Three-Helix Binder Against a Minor Capsid Protein: Predict Each Mutant, Then Read On

The target is a minor capsid protein from the Bacillus cereus group, a structural part of a virus particle; the sequence shown may be only one domain of it. The binder is a 90-residue minibinder.

Target sequence: MIEVIDYLMNHIKTKLSSTIVYAPIKVDTLEIGTVSSPKKSIALRLIPSPSGAQYLEGELINRSFQLLTKSPNQKEALASCEAITKELRKLTKGQQPQINNELKITIFEVYVEPAFVEITEAKEYIYTAMFRAEILEN
Starting binder sequence: NDETEEDKEIVAALSKVHKKIGKKMLKLLQGPIEEESVKELKKEIKKVKKALKKTKGQKGKKVKEARQMLKNALKLAETLVEMSEAALNQ

Co-folded model of the target and the binder:
Amino acid sequence: MIEVIDYLMNHIKTKLSSTIVYAPIKVDTLEIGTVSSPKKSIALRLIPSPSGAQYLEGELINRSFQLLTKSPNQKEALASCEAITKELRKLTKGQQPQINNELKITIFEVYVEPAFVEITEAKEYIYTAMFRAEILEN
Amino acid sequence: NDETEEDKEIVAALSKVHKKIGKKMLKLLQGPIEEESVKELKKEIKKVKKALKKTKGQKGKKVKEARQMLKNALKLAETLVEMSEAALNQ
Repeated sequence: MIEVIDYLMNHIKTKLSSTIVYAPIKVDTLEIGTVSSPKKSIALRLIPSPSGAQYLEGELINRSFQLLTKSPNQKEALASCEAITKELRKLTKGQQPQINNELKITIFEVYVEPAFVEITEAKEYIYTAMFRAEILEN
Repeated sequence: NDETEEDKEIVAALSKVHKKIGKKMLKLLQGPIEEESVKELKKEIKKVKKALKKTKGQKGKKVKEARQMLKNALKLAETLVEMSEAALNQ
């Protein structure tokens, strides 16, 4: 499923400005800041979903994704989380992206809307959003 | 300033509870999904529910805002527990 993460990260970087995507998108973990050196960071994480894939044509795979945005500027972290979520909400609207010869995203839904998580000791604001995907594997 | 001293104390207490559950949520969001981390988050969920119950009906604007932030955190935390338990059962 690394192919799906790579597709999502490239889609986000391609569709959104550097003001919104204010840091390289990391896989899984945010960059850690300190009081003297707070950090701006964005991460996308794959979470295994419950089994129970529906059979339609081939095999349907369910996966969840977590977006994390972090910045010392609260509005910057929130705006990034909201804009990325808005863009990903459109991912399967009128189309089903073919990632490669074997994988197609058939449904991509916002499961958790942008939400505040925590202020770090370095005074960095963290927001998250979560998505659920159905992926057809041929 | 329109806030009473009691309101300021309540907001501070709610903020402390929020910070605690936020740290446990972040542990699950950034690190491995483990039973111990889920149990720790469940403990903080109980504390948040108690704090919301104890402050129900308060009229101060800042208290209402702090309560709403805590309600939002609670909803996120409960979703994280649900997702984390599903992942642990695979």

The site on the target is a patch of strands with loops at its edge. The strands supply nonpolar and aromatic residues, including Ile47, Leu68, Tyr111, Val117, Ile126 and Met130, with Phe116 among them. Charge comes from Arg45, Glu118 and Glu121, and the loops add Thr29, Leu30, Pro48 and Pro50. The starting binder meets this patch with its first and third helices and the loop that follows the first.

All structures and outcomes here are computed, not measured: they are what a structure prediction model expects, and real binding may differ. "The template" means the best design so far, and each mutant is compared with it. Try to answer each question before reading the result.

If Asn72→Gln/Ala73→Gln/Thr79→Val were the only difference from the template, would binding remain the same?
Result: Yes, predicted binding remains about the same, and the template stays as it is. All three positions are on the binder's third helix. Gln73 gains a side-chain hydrogen bond to the backbone of the target's Val117, and Val79 keeps the old contact with Tyr111 while adding Val112. Gln72 finds no steady partner, and the binder's Met69 loses its contact with the target's Phe116. Perhaps the gains and the loss offset each other.

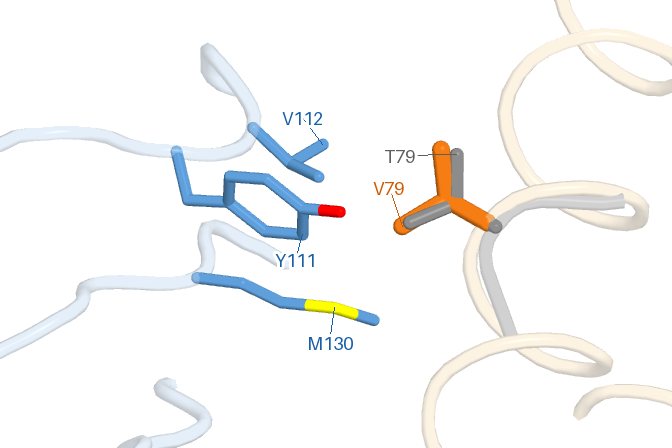
Close-up of Thr79→Val, with the old side chain in gray, the new one in orange and the target's Tyr111, Val112 and Met130 in blue. Dashes in these pictures mark polar contacts in a single prediction; the text goes by what most predictions agree on, which may be fewer bonds.

Consider Gly22→Met/Leu26→Phe/Gln30→Trp. Does it raise, lower, or preserve binding to the target?
Result: Lowers it, by a large predicted margin. In the template, the binder's Leu26 lies against the target's Val117 and Ile126, Gln30 sits on Leu30, and Gly22 just grazes Val117 and Glu118. The model cannot settle the mutant at the site. All three mutations add bulk to the first helix, which may be too much for this close-fitting face, but the trial does not separate them.

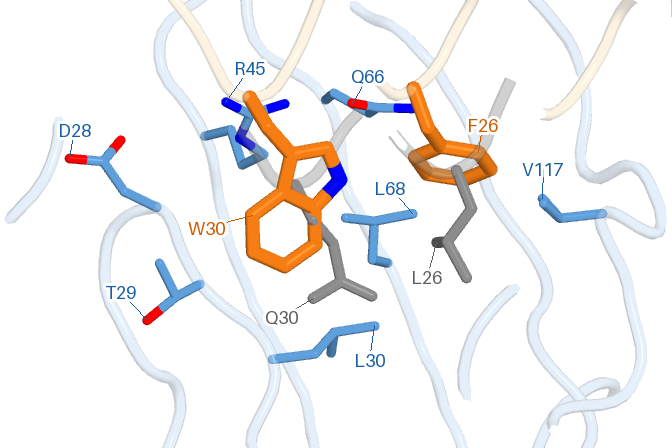
Close-up of Leu26→Phe and Gln30→Trp, with target residues including Leu30, Leu68 and Val117.

Label the Met25→Phe/Ala87→Glu mutant as gain, loss, or neutral with respect to binding.
Result: Loss, and a large one by prediction. Both template residues make only light contact, the binder's Met25 with the target's Val117 and Ala87 with Pro48. The mutant has no reliable placement, so its new contacts cannot be read. One possible reason is that Phe is a rigid ring where Met is flexible; the new charge of Glu87 could also matter.

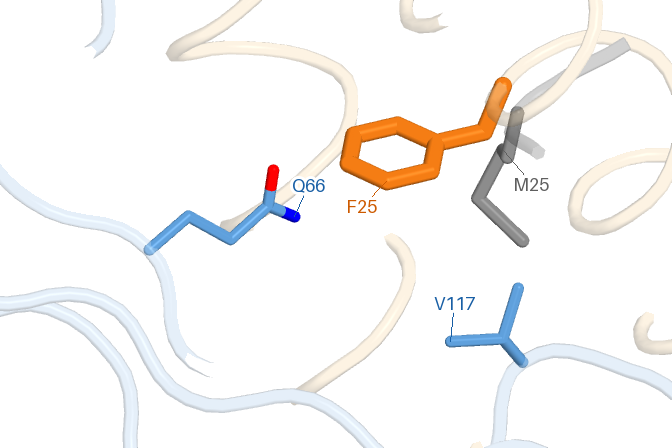
Close-up of Met25→Phe beside the target's Gln66 and Val117.

I was wondering whether you might tell me if Leu76→Asp/Thr79→Val makes this binder a weaker binder of the target.
Result: Yes, a much weaker binder, according to the model. In the template, the binder's Leu76 rests on the target's Thr128 and Thr79 on Tyr111; the mutant loses its dependable pose. Val79 was tolerated in the first mutant, so suspicion falls on Asp76, which puts a negative charge where a nonpolar side chain made contact.

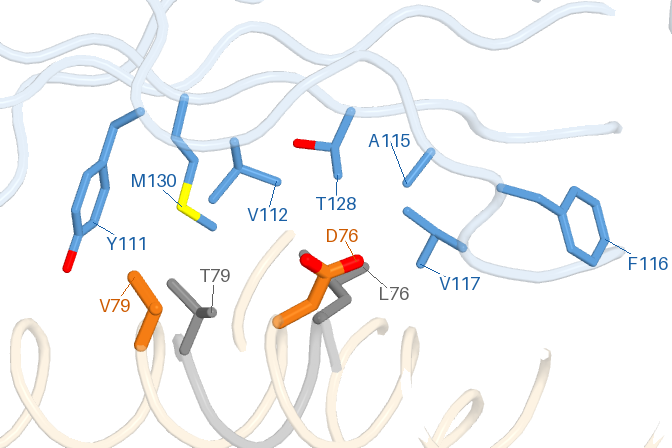
Close-up of Leu76→Asp and Thr79→Val, with target residues including Tyr111, Val117 and Thr128.

If Gly22→Ala/Leu76→Phe were the only difference from the template, would binding remain the same?
Result: No, it would decrease, and the predicted drop is large. The binder's Gly22 brushes the target's Val117 and Glu118, and Leu76 again covers Thr128. With both changed, the model is unsure where the binder sits. Phe is larger than Leu and may not fit at position 76, though Ala22 cannot be excluded as a cause.

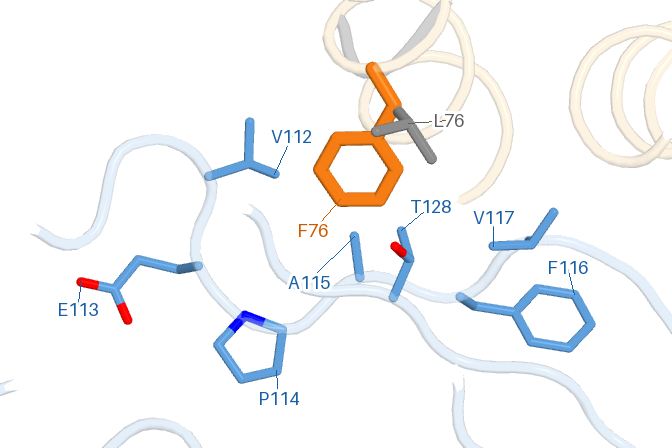
Close-up of Leu76→Phe, laid onto the earlier design's pose, near target residues including Ala115, Val117 and Thr128.

Consider Lys19→Leu/Met25→Tyr. Does it raise, lower, or preserve binding to the target?
Result: Lowers it, with a large predicted loss. The binder's Lys19 lightly touches the target's Glu118, and Met25 lightly touches Val117. No trustworthy arrangement survives in the mutant. Leu19 gives up a positive charge near an acidic residue, which may contribute, but Tyr25 changes at the same time and the two effects stay tangled.

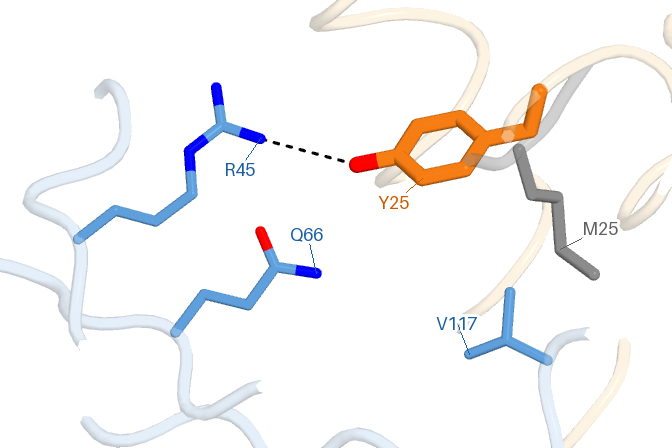
Close-up of Met25→Tyr with the target's Arg45, Gln66 and Val117.

Label the Gln30→Pro/Leu76→Phe mutant as gain, loss, or neutral with respect to binding.
Result: Loss, again large in the prediction. Gln30, at the end of the binder's first helix, sits against the target's Leu30, while Leu76 contacts Thr128. The mutant's position is too uncertain to interpret. Proline tends to disturb helices, so it may harm the binder's own shape, but Phe76 is also present and neither mutation can be blamed alone.

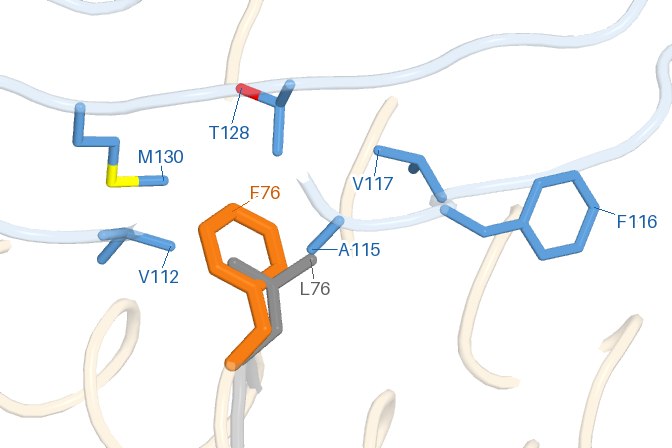
Close-up of Leu76→Phe, laid onto the earlier design's pose, with target residues including Phe116, Val117 and Thr128.

I was wondering whether you might tell me if Leu28→Trp/Ile33→Val makes this binder a weaker binder of the target.
Result: Yes, the model expects a far weaker binder. Leu28 gives the target's Arg45 a hydrogen bond from its backbone, and Ile33, in the binder's loop, skims Arg45 and Ile47. Neither contact can be traced in the mutant. Trp is much bulkier than Leu and may upset this stretch, whereas Ile to Val is a small change; still, the pair was tried only together.

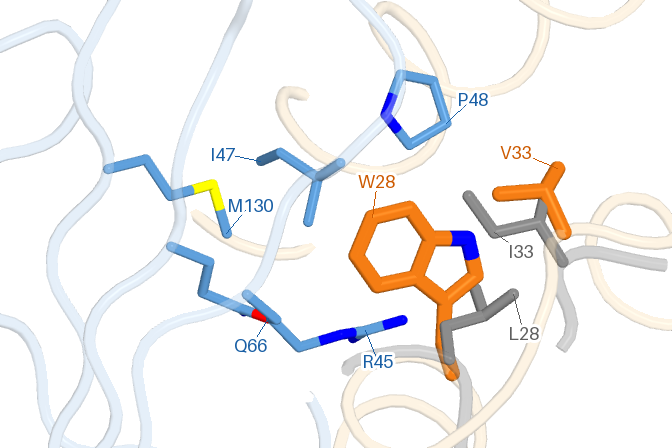
Close-up of Leu28→Trp and Ile33→Val, with target residues including Arg45, Ile47 and Pro48.

If Lys23→Ile/Leu29→Phe/Met83→Asn were the only difference from the template, would binding remain the same?
Result: No, it would decrease, by a large predicted margin. The binder's Leu29 does much in the template: a backbone hydrogen bond to the target's Arg45 and side-chain contact with Gln66, Leu68 and Val117. Met83 covers Tyr111 and Met130, and Lys23 lightly meets Glu118 and Glu121. All this becomes unreadable in the mutant. Asn83 swaps a nonpolar side chain for a polar one, a likely cost, though not a proven culprit.

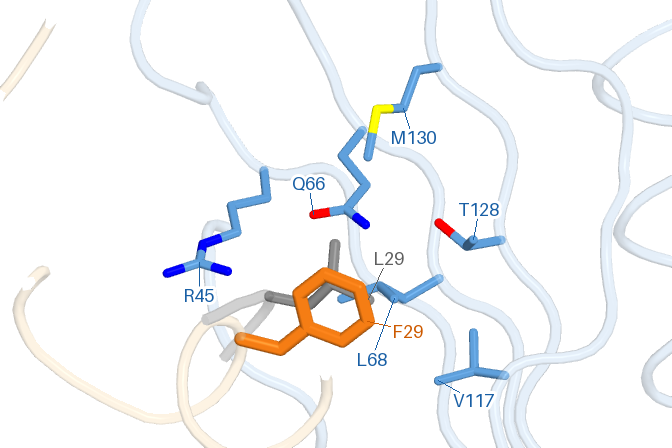
Close-up of Leu29→Phe, with target residues including Arg45, Leu68 and Val117.

Consider His18→Asn/Gly22→Ala/Met25→Phe. Does it raise, lower, or preserve binding to the target?
Result: Lowers it, and the modelled loss is large. Along the first helix, the binder's His18 lies on the target's Phe116, while Gly22 and Met25 make faint contact around Val117. The mutant has no well-defined pose. Asn is polar and lacks an aromatic ring to set against Phe116, which may hurt, but Ala22 and Phe25 have also appeared in other losing mutants.

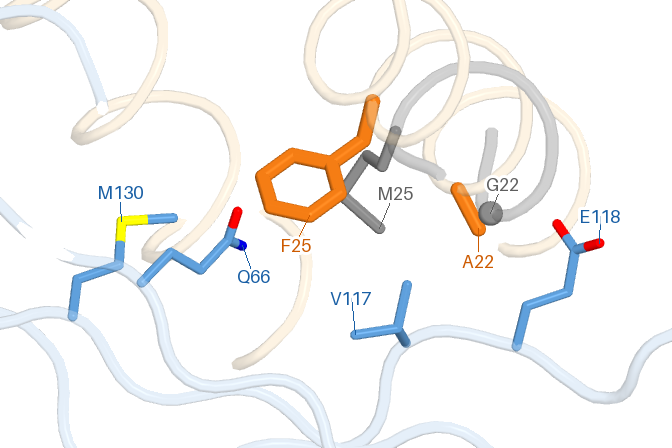
Close-up of Gly22→Ala and Met25→Phe, with the target's Gln66, Val117, Glu118 and Met130.

Label the Leu26→Ile/Gly31→Phe/Leu80→Ala mutant as gain, loss, or neutral with respect to binding.
Result: Loss, predicted to be large. The binder's Leu26 contacts the target's Val117 and Ile126, the backbone of Gly31 hydrogen-bonds to Arg45, and Leu80 slightly touches Gln66 and Met130. The mutant cannot be placed with any assurance. Phe31 puts a large ring where there was no side chain, a plausible problem, but the three mutations are not separated.

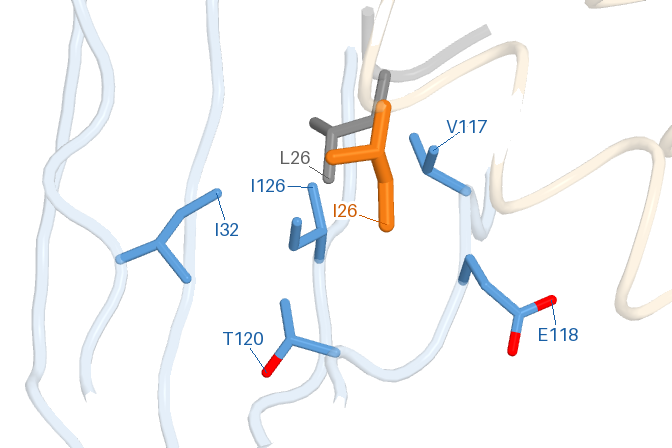
Close-up of Leu26→Ile, with target residues including Val117, Glu118 and Ile126.

I was wondering whether you might tell me if Leu26→Met/Ala73→Gln/Ala87→Ile makes this binder a weaker binder of the target.
Result: Not weaker; stronger, in fact, by prediction. This mutant becomes the template, so all three mutations carry forward. Met26 keeps the target's Val117 and Ile126 and adds Glu118. Gln73 touches Phe116 and its side chain hydrogen-bonds to the backbone of Val117, and Ile87 has light contact with Ile47 and Pro48. The binder's Gln30 also gains contacts with Thr29 and Leu68, while His18 loses Phe116 and Leu29 loses Leu68. Met's longer, flexible side chain may help, but the gain belongs to the set.

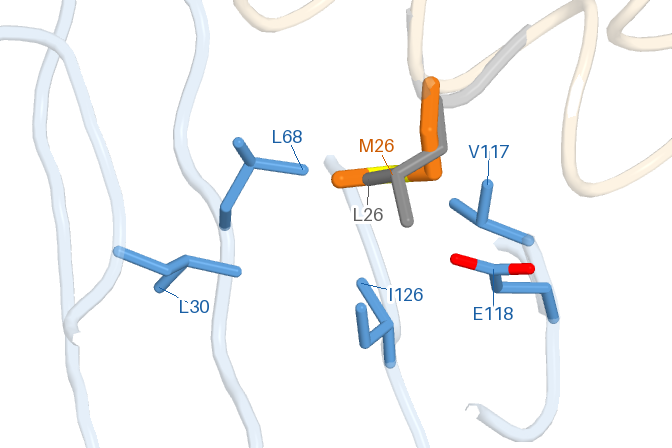
Close-up of Leu26→Met, with target residues including Leu68, Val117 and Ile126.

If Met69→Arg/Gln73→Thr/Leu76→Ile were the only difference from the template, would binding remain the same?
Result: No, it would decrease, with a large predicted drop. In the new template, the binder's Met69 rests on the target's Phe116, Gln73 holds Phe116 and the Val117 backbone, and Leu76 reaches Ala115, Val117 and Thr128. The mutant leaves all of these in doubt. Arg69 brings charge to a nonpolar contact, a possible cause among three.

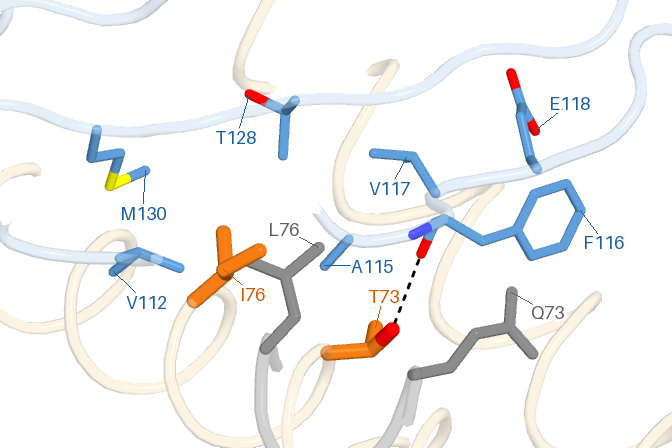
Close-up of Gln73→Thr and Leu76→Ile, with target residues including Ala115, Phe116 and Val117.

Consider Gly31→Asp/Thr79→Leu/Leu80→Val. Does it raise, lower, or preserve binding to the target?
Result: Lowers it, by a large predicted amount, although here the pose can be read. Asp31 keeps its backbone hydrogen bond to the target's Arg45. Leu79, however, trades Tyr111 for a faint touch on Val112, and Val80 has less hold on Met130 than Leu80 had. The binder's His18 regains Phe116, but Gln30 loses Thr29. The thinner contact from the third helix may explain part of the loss.

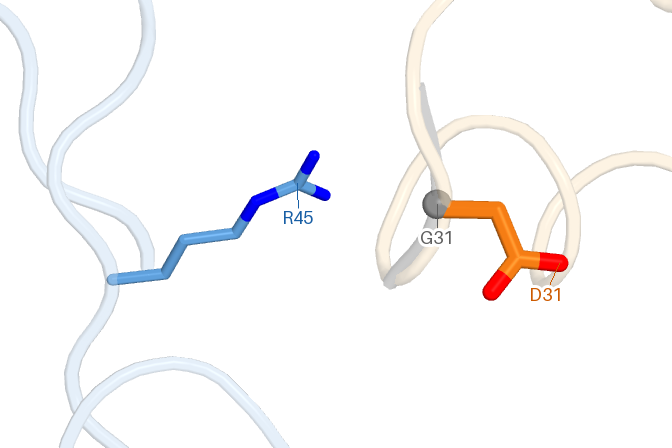
Close-up of Gly31→Asp beside the target's Arg45.

Label the His18→Val/Asn72→Gln mutant as gain, loss, or neutral with respect to binding.
Result: Gain, in the prediction, and both mutations join the template. His18 had only a slight contact with the target's Ile119, and Asn72 had no steady one. Now Val18 and Gln72 both lie against Phe116, and the binder's Met83 adds Ile47. Val is nonpolar, which plausibly suits Phe116, but the two mutations share the credit.

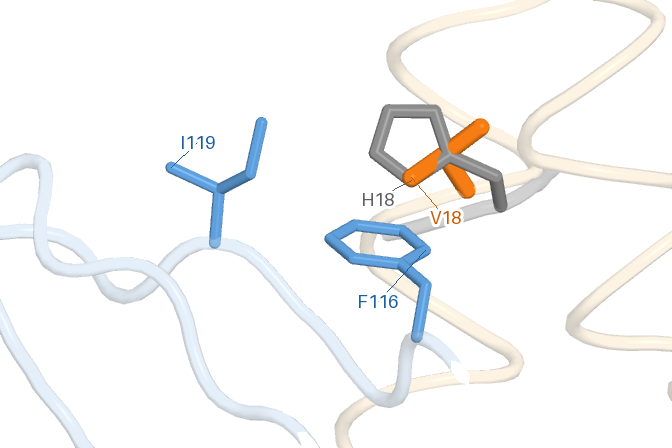
Close-up of His18→Val with the target's Phe116 and Ile119.

I was wondering whether you might tell me if Leu29→Ala/Ile33→Leu/Thr79→Trp makes this binder a weaker binder of the target.
Result: Yes, a far weaker binder is expected. The binder's Leu29 contacts the target's Val117 and hydrogen-bonds through its backbone to Arg45, Thr79 covers Tyr111, and Ile33 has no steady contact. The mutant's pose is not dependable. Ala29 offers less nonpolar surface and Trp79 is far larger than Thr; either might be responsible.

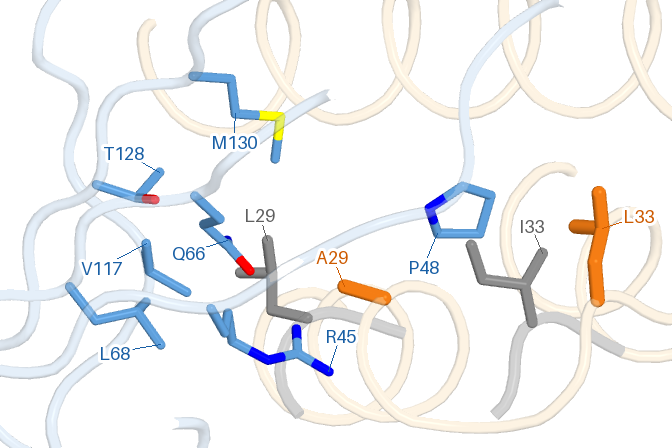
Close-up of Leu29→Ala and Ile33→Leu, with target residues including Arg45, Leu68 and Val117.

If Gln72→Glu/Leu80→Phe were the only difference from the template, would binding remain the same?
Result: No, it would decrease, by a plain but not large predicted margin. Glu72 still touches the target's Phe116 and even gains a side-chain hydrogen bond to its backbone, while Phe80 still rests on Met130. These contacts do not explain the loss, so the template stands.

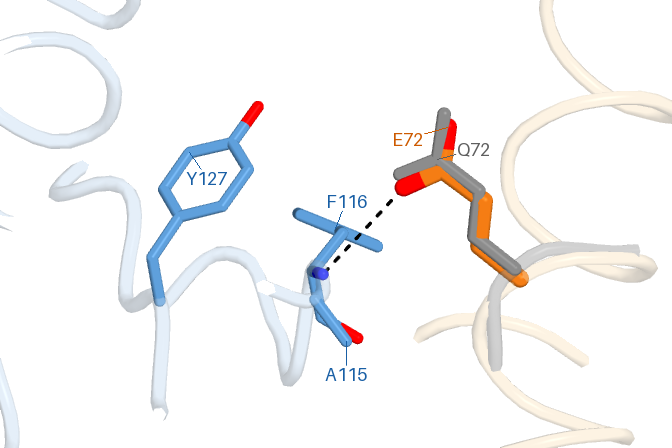
Close-up of Gln72→Glu with the target's Ala115, Phe116 and Tyr127.

The best design is therefore the template with His18→Val, Leu26→Met, Asn72→Gln, Ala73→Gln and Ala87→Ile. It is predicted to bind far better than the starting binder.

Final binder sequence: NDETEEDKEIVAALSKVVKKIGKKMMKLLQGPIEEESVKELKKEIKKVKKALKKTKGQKGKKVKEARQMLKQQLKLAETLVEMSEAILNQ

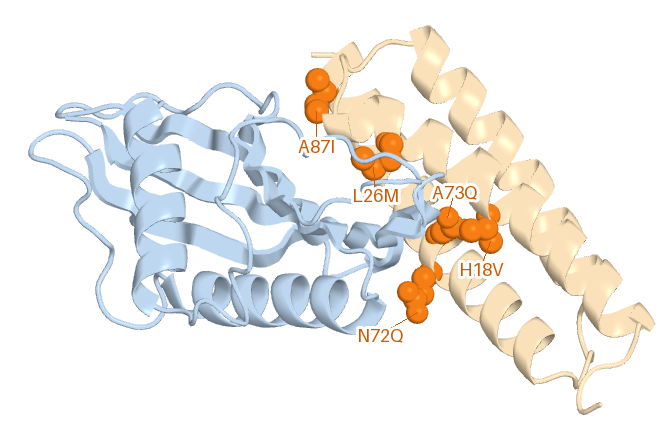
The whole final complex, with the target in pale blue, the binder in pale orange and the side chains that differ from the start as orange spheres.

What does this target want from a binder? On the first helix, the predictions favor a nonpolar residue at 18 facing the target's Phe116, and Met at 25 and 26 near Val117. Phe or Tyr at 25, and Phe or Ile at 26, appear only in losing mutants. Leu29 also serves Val117, and both larger Phe and smaller Ala lose there. Lys23 is worth keeping, since the final model pairs it with the target's Glu121. Around Arg45, the backbones of residues 28, 29 and 31 supply hydrogen bonds, so bulky changes there look risky.

On the third helix, the predictions favor nonpolar Met69, Leu76, Leu80 and Met83, with Gln at 72 and 73 by Phe116 and Ile87 near Pro48. Leu76 has the most consistent history: Asp, Phe and Ile all accompany large losses. At 79, Thr or Val is tolerated, while Leu and Trp appear in losing sets. Avoid charge at nonpolar contacts, large aromatic rings on the first helix, and added bulk at Gly22 or Gly31. Most of these mutations were tried in company, so treat each lesson as a strong hint, not a proven rule.